The target is an ANTAR domain-containing protein from Xanthomonas arboricola.

Target sequence: MRVLLVNDTEKPIGELRQALTCAGYAAVGAGVAAYVVDGLALARLAPIVQVALARFAQESNMRKRLDDVQQALQDRKLSDRAKGLLMEKRGLSEADAYAALRQQAMKQGVKLAEVARRIVAMAELLG

Starting nanobody (both chains are numbered sequentially): QVQLQESGGGLVQPGGSLRLSCAASGTIFGLRQMGWYRQAPGKERELVASIFDDGGTGYAESVEGRFTISRDNVKNTLYLQMNSLKPEDTAMYYCRDMDTQSWGQGTQVTVSS

Every structure and binding effect described here is computed rather than measured.

## Design 1

Can G58D+M98F be regarded as beneficial for engaging the target?

Prediction: No, it is inconsequential, and the starting nanobody remains the reference. In CDR2, D58 rests against target M106, which glycine only grazed. In CDR3, F98 covers target V110 and K111, as methionine did. Binder L31 reaches target A72 and binder Q33 gains a hydrogen bond to the target's V110 backbone, while binder L47 leaves target G109. The swaps could each be neutral or could cancel out.

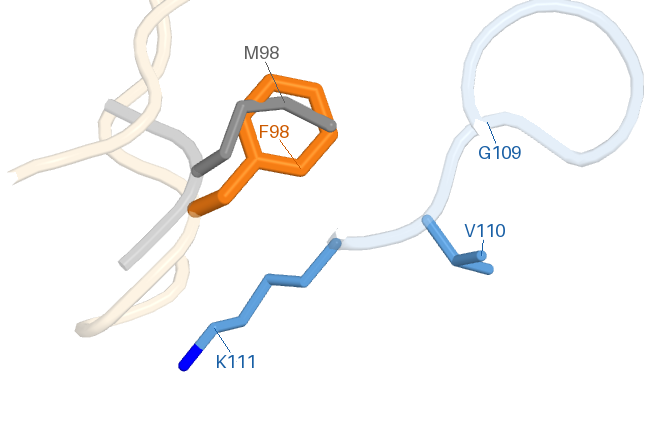
M98F beside target G109, V110 and K111, with the old side chain gray, the new one orange and target residues blue. Each close-up shows one of several predicted models, with close polar atoms joined by dashes; the text goes by what most predictions agree on, which may be fewer bonds.

## Design 2

Does F52R+Y59L undermine what the reference does well?

Prediction: Yes, it undermines binding. The CDR2 ring of F52 lies against target R102, A105 and L112, whereas arginine only brushes target Y98 and L112. Binder D54 also loses its salt bridge to target R102. Position 59 stays marginal to target M106, so the likelier culprit is a positive charge placed beside the target's own arginine.

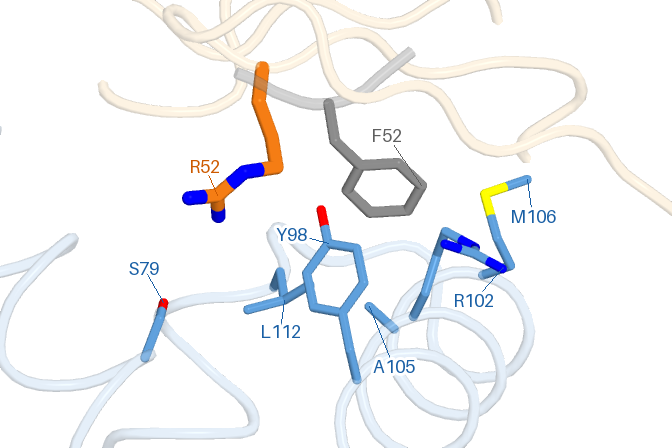
F52R with target Y98, R102, A105 and L112.

## Design 3

Is the F52E+Y59Q variant a stronger binder?

Prediction: No, it binds about as well, and the reference stands. E52 gives up the ring's contact with target A105 but keeps target L112, hydrogen-bonds to target Y98 and forms a salt bridge with target R102. Binder D54 switches from that arginine to target R76, while the binder's T57 backbone bonds to it. Q59 remains peripheral. Complementary polar contacts seem able to replace aromatic packing here.

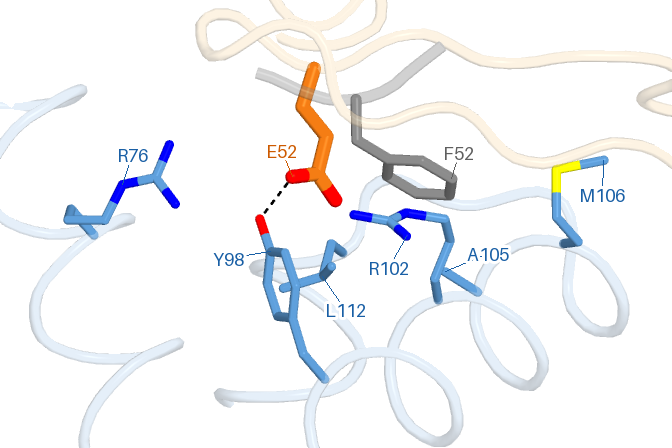
F52E among target R76, Y98, R102 and L112.

## Design 4

True or false: S50W would boost affinity for the target.

Prediction: False; affinity goes down. The small CDR2 serine just skims target M106. With tryptophan there, the complex cannot be modelled reliably, so no new contacts can be read. The bulky indole may simply not fit.

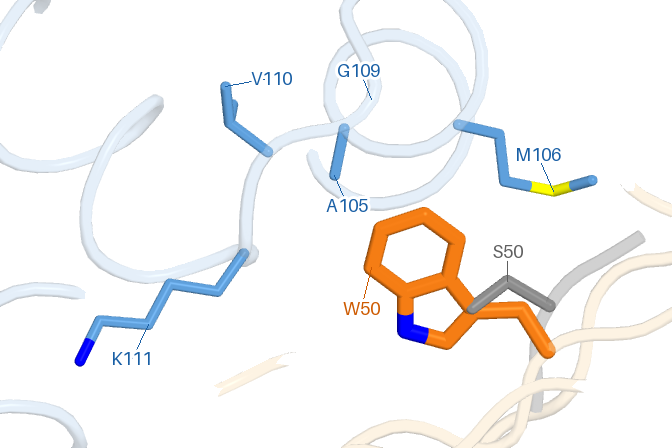
S50W near target A105, M106 and G109.

## Design 5

Up, down or flat: how does I28T+R32H affect binding?

Prediction: Up, and this design becomes the reference. In CDR1, I28 had no lasting contact, but T28 sits against target D68 and hydrogen-bonds to it. A hydroxyl suits this acidic helix residue in a way that a hydrocarbon cannot. H32, like arginine before it, hardly meets target D68, and binder F52 adds contact with target M106. The new bond is a plausible explanation, but neither swap is tested alone.

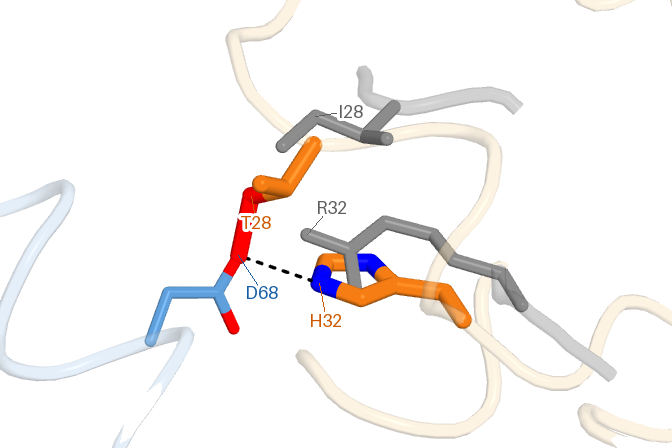
I28T+R32H beside target D68.

## Design 6

In short, what is the expected effect of F29V+G58E?

Prediction: It is expected to diminish binding. CDR1 position 29 holds no steady contact either way. E58 stretches along target R102, Q103 and M106, forming a salt bridge with the arginine, and binder D53 and D54 engage target Y98. However, binder T28 lets go of target D68, and binder F52 of target M106. The new contacts may come at the cost of the existing fit.

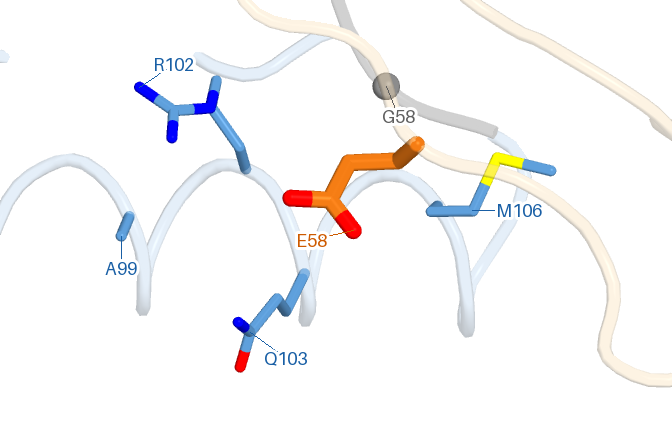
G58E with target R102, Q103 and M106.

## Design 7

Is G56I+G58P beneficial for engaging the target?

Prediction: No, it is severely detrimental. Both CDR2 glycines were at the fringe of the interface. I56 now presses on target R102 and P58 on target M106, while binder F52 loses target A105 and M106. Glycine allows backbone shapes that branched isoleucine and rigid proline resist, so a distorted CDR2 is plausible, though the blame cannot be divided.

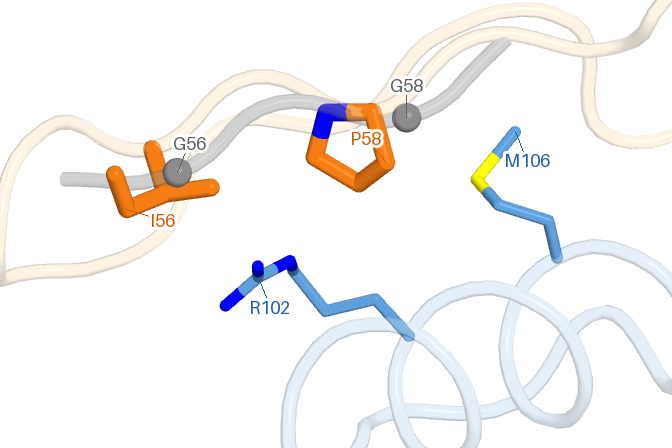
G56I+G58P facing target R102 and M106.

## Design 8

Does G58E alone undermine the reference's hold on the target?

Prediction: Yes, it weakens it. Glutamate again lies along target R102, Q103 and M106 and pairs with the arginine. Binder L31 and Q33 gain contacts, but binder F52 loses target M106, binder L47 loses target G109, and binder D99 loses its salt bridge to target K111. This swap could account for design 6 without F29V. It may displace the nanobody by more than its salt bridge repays.

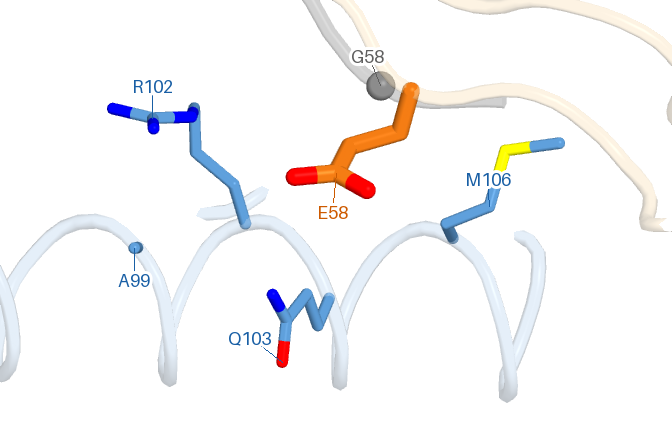
G58E alongside target R102, Q103 and M106.

## Design 9

Does S50P make a stronger binder?

Prediction: No, it binds about as well and is not kept. Proline fits against target M106 more closely than serine. Binder Q33, D54 and D99 add contacts along target V110 to L112, while framework Y37 and L47 release target G109. Set beside the tryptophan result, this suggests that position 50 has room for a compact side chain.

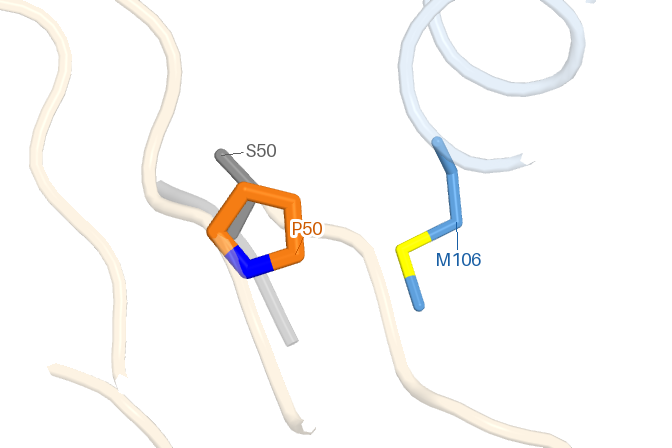
S50P next to target M106.

## Design 10

True or false: Y59F would raise affinity.

Prediction: False; affinity stays level, and the reference is unchanged. With or without its hydroxyl, this CDR2 ring scarcely reaches target M106, so the hydroxyl appears dispensable. Binder D99 settles against target K111, to no evident benefit.

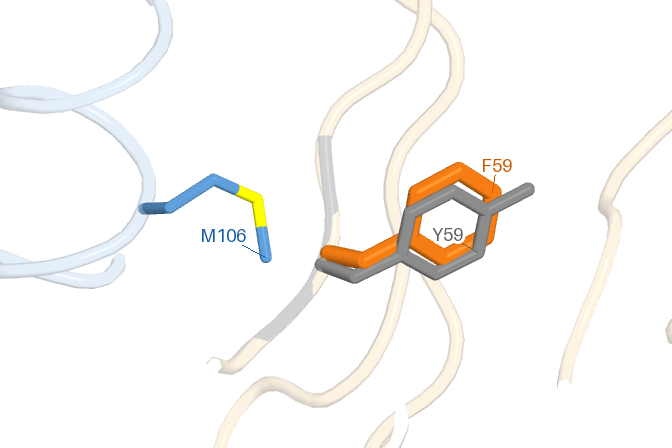
Y59F near target M106.

## Design 11

Up, down or flat: what does F52L+D99E do to binding?

Prediction: Flat, so neither swap is kept. L52 retains target R102 and L112, trading target A105 and M106 for target Y98. Binder D54 exchanges its salt bridge for a hydrogen bond to that tyrosine, and the binder's T57 backbone bonds to target R102. In CDR3, E99 behaves like aspartate, pairing with target K111 while lying near the like-charged target D75. Both swaps preserve the side chain's basic character, which probably explains the tolerance.

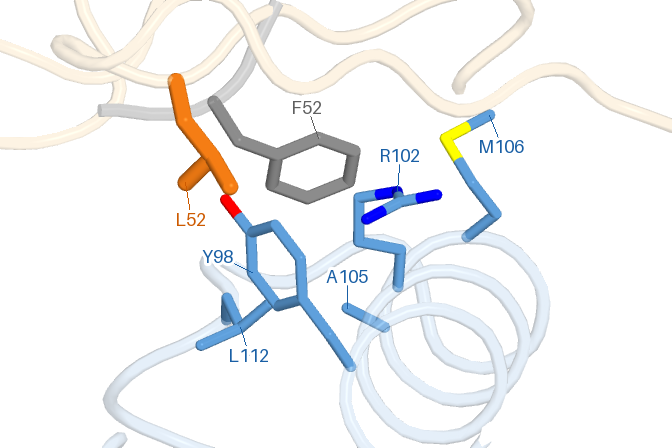
F52L among target Y98, R102, A105, M106 and L112.

## Design 12

What effect is expected from R96L?

Prediction: Binding is expected to weaken. Either residue at this CDR3 position makes only glancing contact with target G109. Binder Y37 moves its hydrogen bond from the backbone of target G109 to that of M106, and binder L47 leaves the glycine. Binder S50 gains target M106, and binder Q101 bonds to the target's G109 backbone. These exchanges do not clearly explain the decline; the arginine may help shape the nanobody itself.

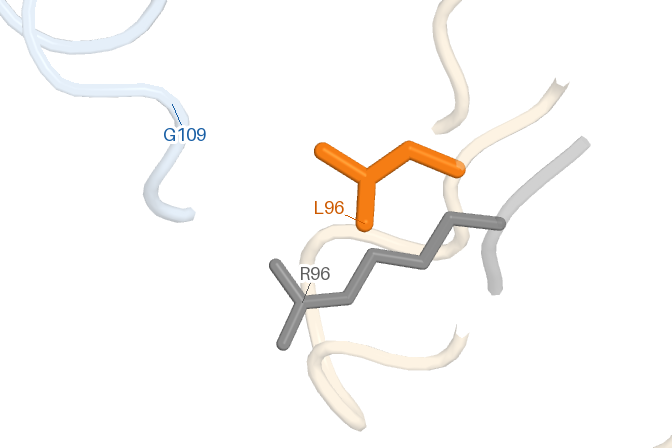
R96L near target G109.

## Design 13

Can D54Y+G56D be counted as beneficial?

Prediction: No, it is inconsequential and is not carried forward. Y54 gives up the salt bridge to target R102 and leans on target R76. D56, where glycine had little contact, takes over the bridge. The target's arginine seems able to accept an acidic partner from either CDR2 position.

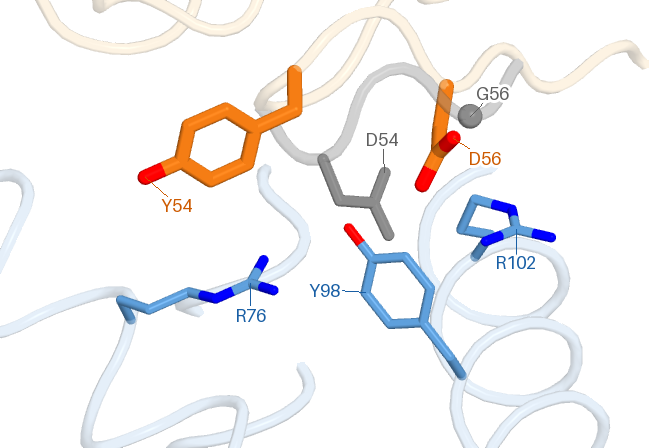
D54Y+G56D with target R76, Y98 and R102.

## Design 14

Does Y59I undermine what the reference does well?

Prediction: No, it keeps pace, though it does not replace the reference. Isoleucine is as marginal to target M106 as tyrosine, and no other contacts change. Position 59 apparently does not need an aromatic ring.

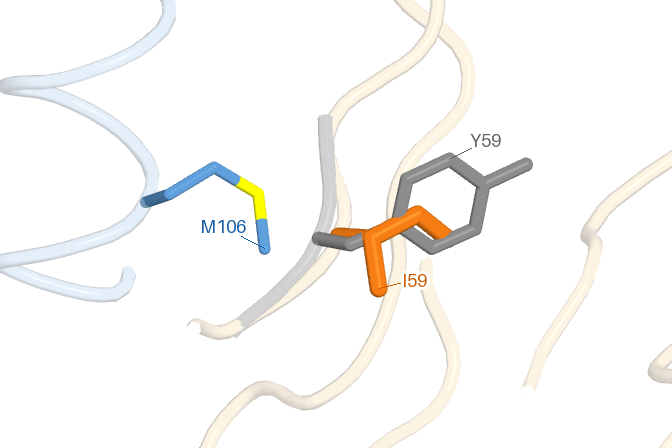
Y59I near target M106.

## Design 15

Is the D99V variant a stronger binder?

Prediction: No, it binds about as well, and D99 stays. Valine meets target Q71, removing both the salt bridge to target K111 and the like-charge pairing with target D75. Attraction and repulsion may have been roughly balanced. Binder T28 also loses target D68, and binder F52 loses target M106, a caution against treating either contact as essential.

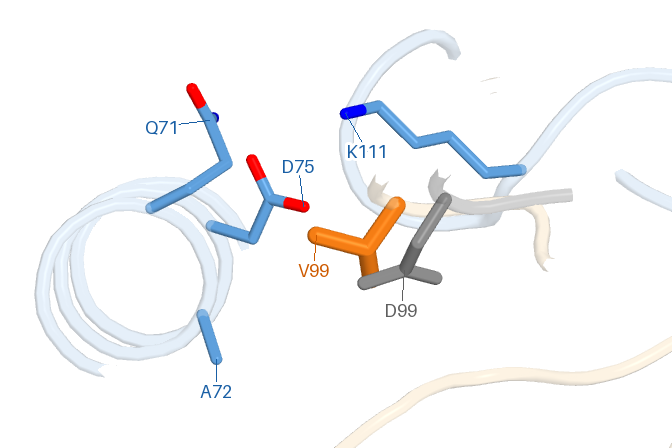
D99V with target Q71, D75 and K111.

## Design 16

True or false: S50F+F52I would boost affinity.

Prediction: False; affinity falls sharply. In the reference, S50 skims target M106 and F52 spans target R102, A105, M106 and L112. The variant yields no trustworthy bound arrangement. A large ring at position 50 echoes S50W and may crowd the site, but isoleucine at 52 could also contribute.

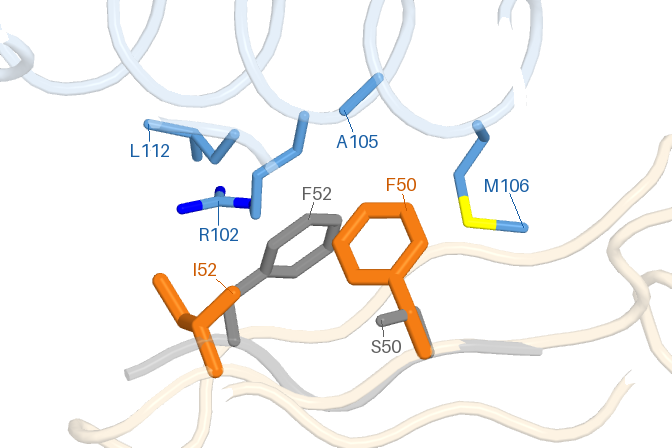
S50F+F52I laid onto the earlier design's pose, with target R102, A105, M106 and L112.

## Design 17

Up, down or flat: how does M98F alone affect binding?

Prediction: Up, making this the new reference. Phenylalanine covers the same target loop residues as methionine, V110 and K111, and its broad, rigid face may better suit the valine and the lysine's hydrocarbon stem. Binder L31 gains target A72, binder Q33 bonds to the target's V110 backbone, and binder D99 lies against target K111. Framework Y37 and L47 release target G109. In design 1, G58D may have masked this benefit, although CDR1 also differed then.

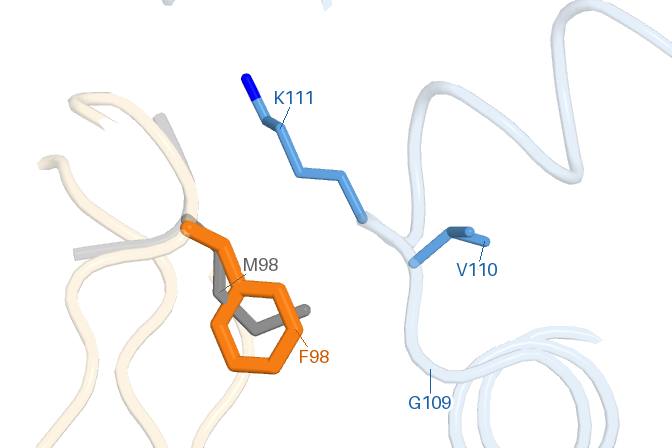
M98F with target G109, V110 and K111.

## Design 18

Briefly, what is the expected effect of T57Q+G58F?

Prediction: It is expected to diminish binding. Q57 stays at the margin of target R102, while F58 reaches beyond glycine to lie on target Q103 and M106. Binder L31, S50 and R96 gain contacts and binder D53 moves clear of the like-charged target D75, but binder F52 loses target A105. Bulk at 58 may again disturb the seating of F52, though T57Q cannot be excluded.

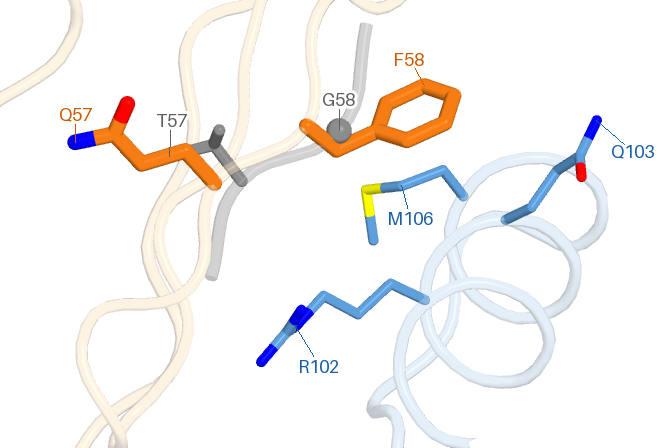
T57Q+G58F beside target R102, Q103 and M106.

## Design 19

Is T57K+F98M beneficial for engaging the target?

Prediction: No, it is detrimental. K57 hardly contacts target R102, and M98 still covers target V110 and K111. Binder Y37 and L47 regain target G109, while binder L31 loses target A72 and binder Q33 loses its bond to target V110. This largely reverses design 17, so losing the ring may be explanation enough. Any penalty from lysine near the target's arginine cannot be separated out.

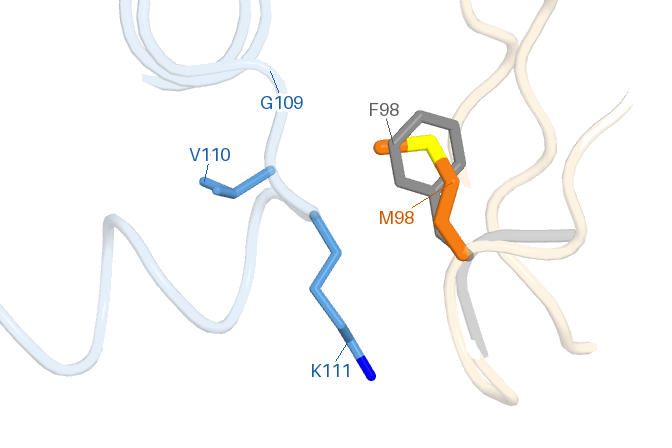
F98M with target G109, V110 and K111.

## What the target wants

The best design overall is design 17, carrying I28T+R32H+M98F. It is predicted to bind far better than the start, with moderate confidence in the modelled interface.

Final sequence: QVQLQESGGGLVQPGGSLRLSCAASGTTFGLHQMGWYRQAPGKERELVASIFDDGGTGYAESVEGRFTISRDNVKNTLYLQMNSLKPEDTAMYYCRDFDTQSWGQGTQVTVSS

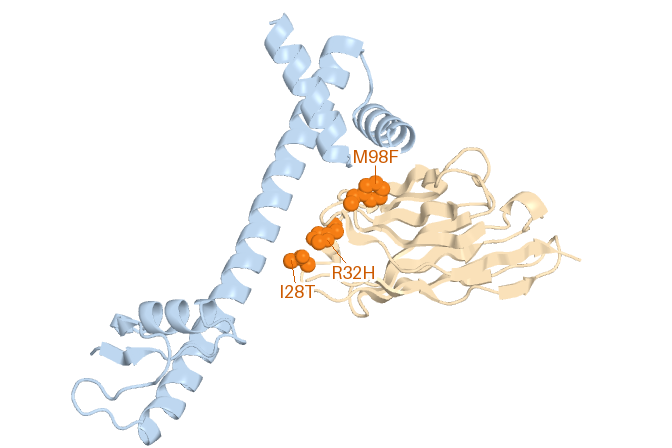
The whole final complex, with the target pale blue, the binder pale orange and side chains that differ from the start as orange spheres.

In CDR1, the predictions favor T28 together with H32, the threonine offering a hydroxyl to target D68. Binder T27 and L31 rest along the same helix, at target R65, V69 and A72. In CDR3, they favor phenylalanine at 98 over target V110 and K111, the only improvement traced to a single swap. Nearby, binder Q33 hydrogen-bonds to the backbone of target V110 and L112.

In CDR2, they favor a side chain at 52 that complements target R102 and L112: phenylalanine serves, and designs with leucine or glutamate keep pace. An acidic partner for target R102 is present in each of these, or polar bonds take its place, and that partner can sit at 52, 54 or 56. Position 59 is permissive, and the charge at 99 appears optional.

The predictions argue against large rings at binder position 50 and against R96L, and they suggest avoiding arginine at 52. They also favor keeping glycine at 58, where every replacement adds contacts yet none appears in a design with better predicted binding.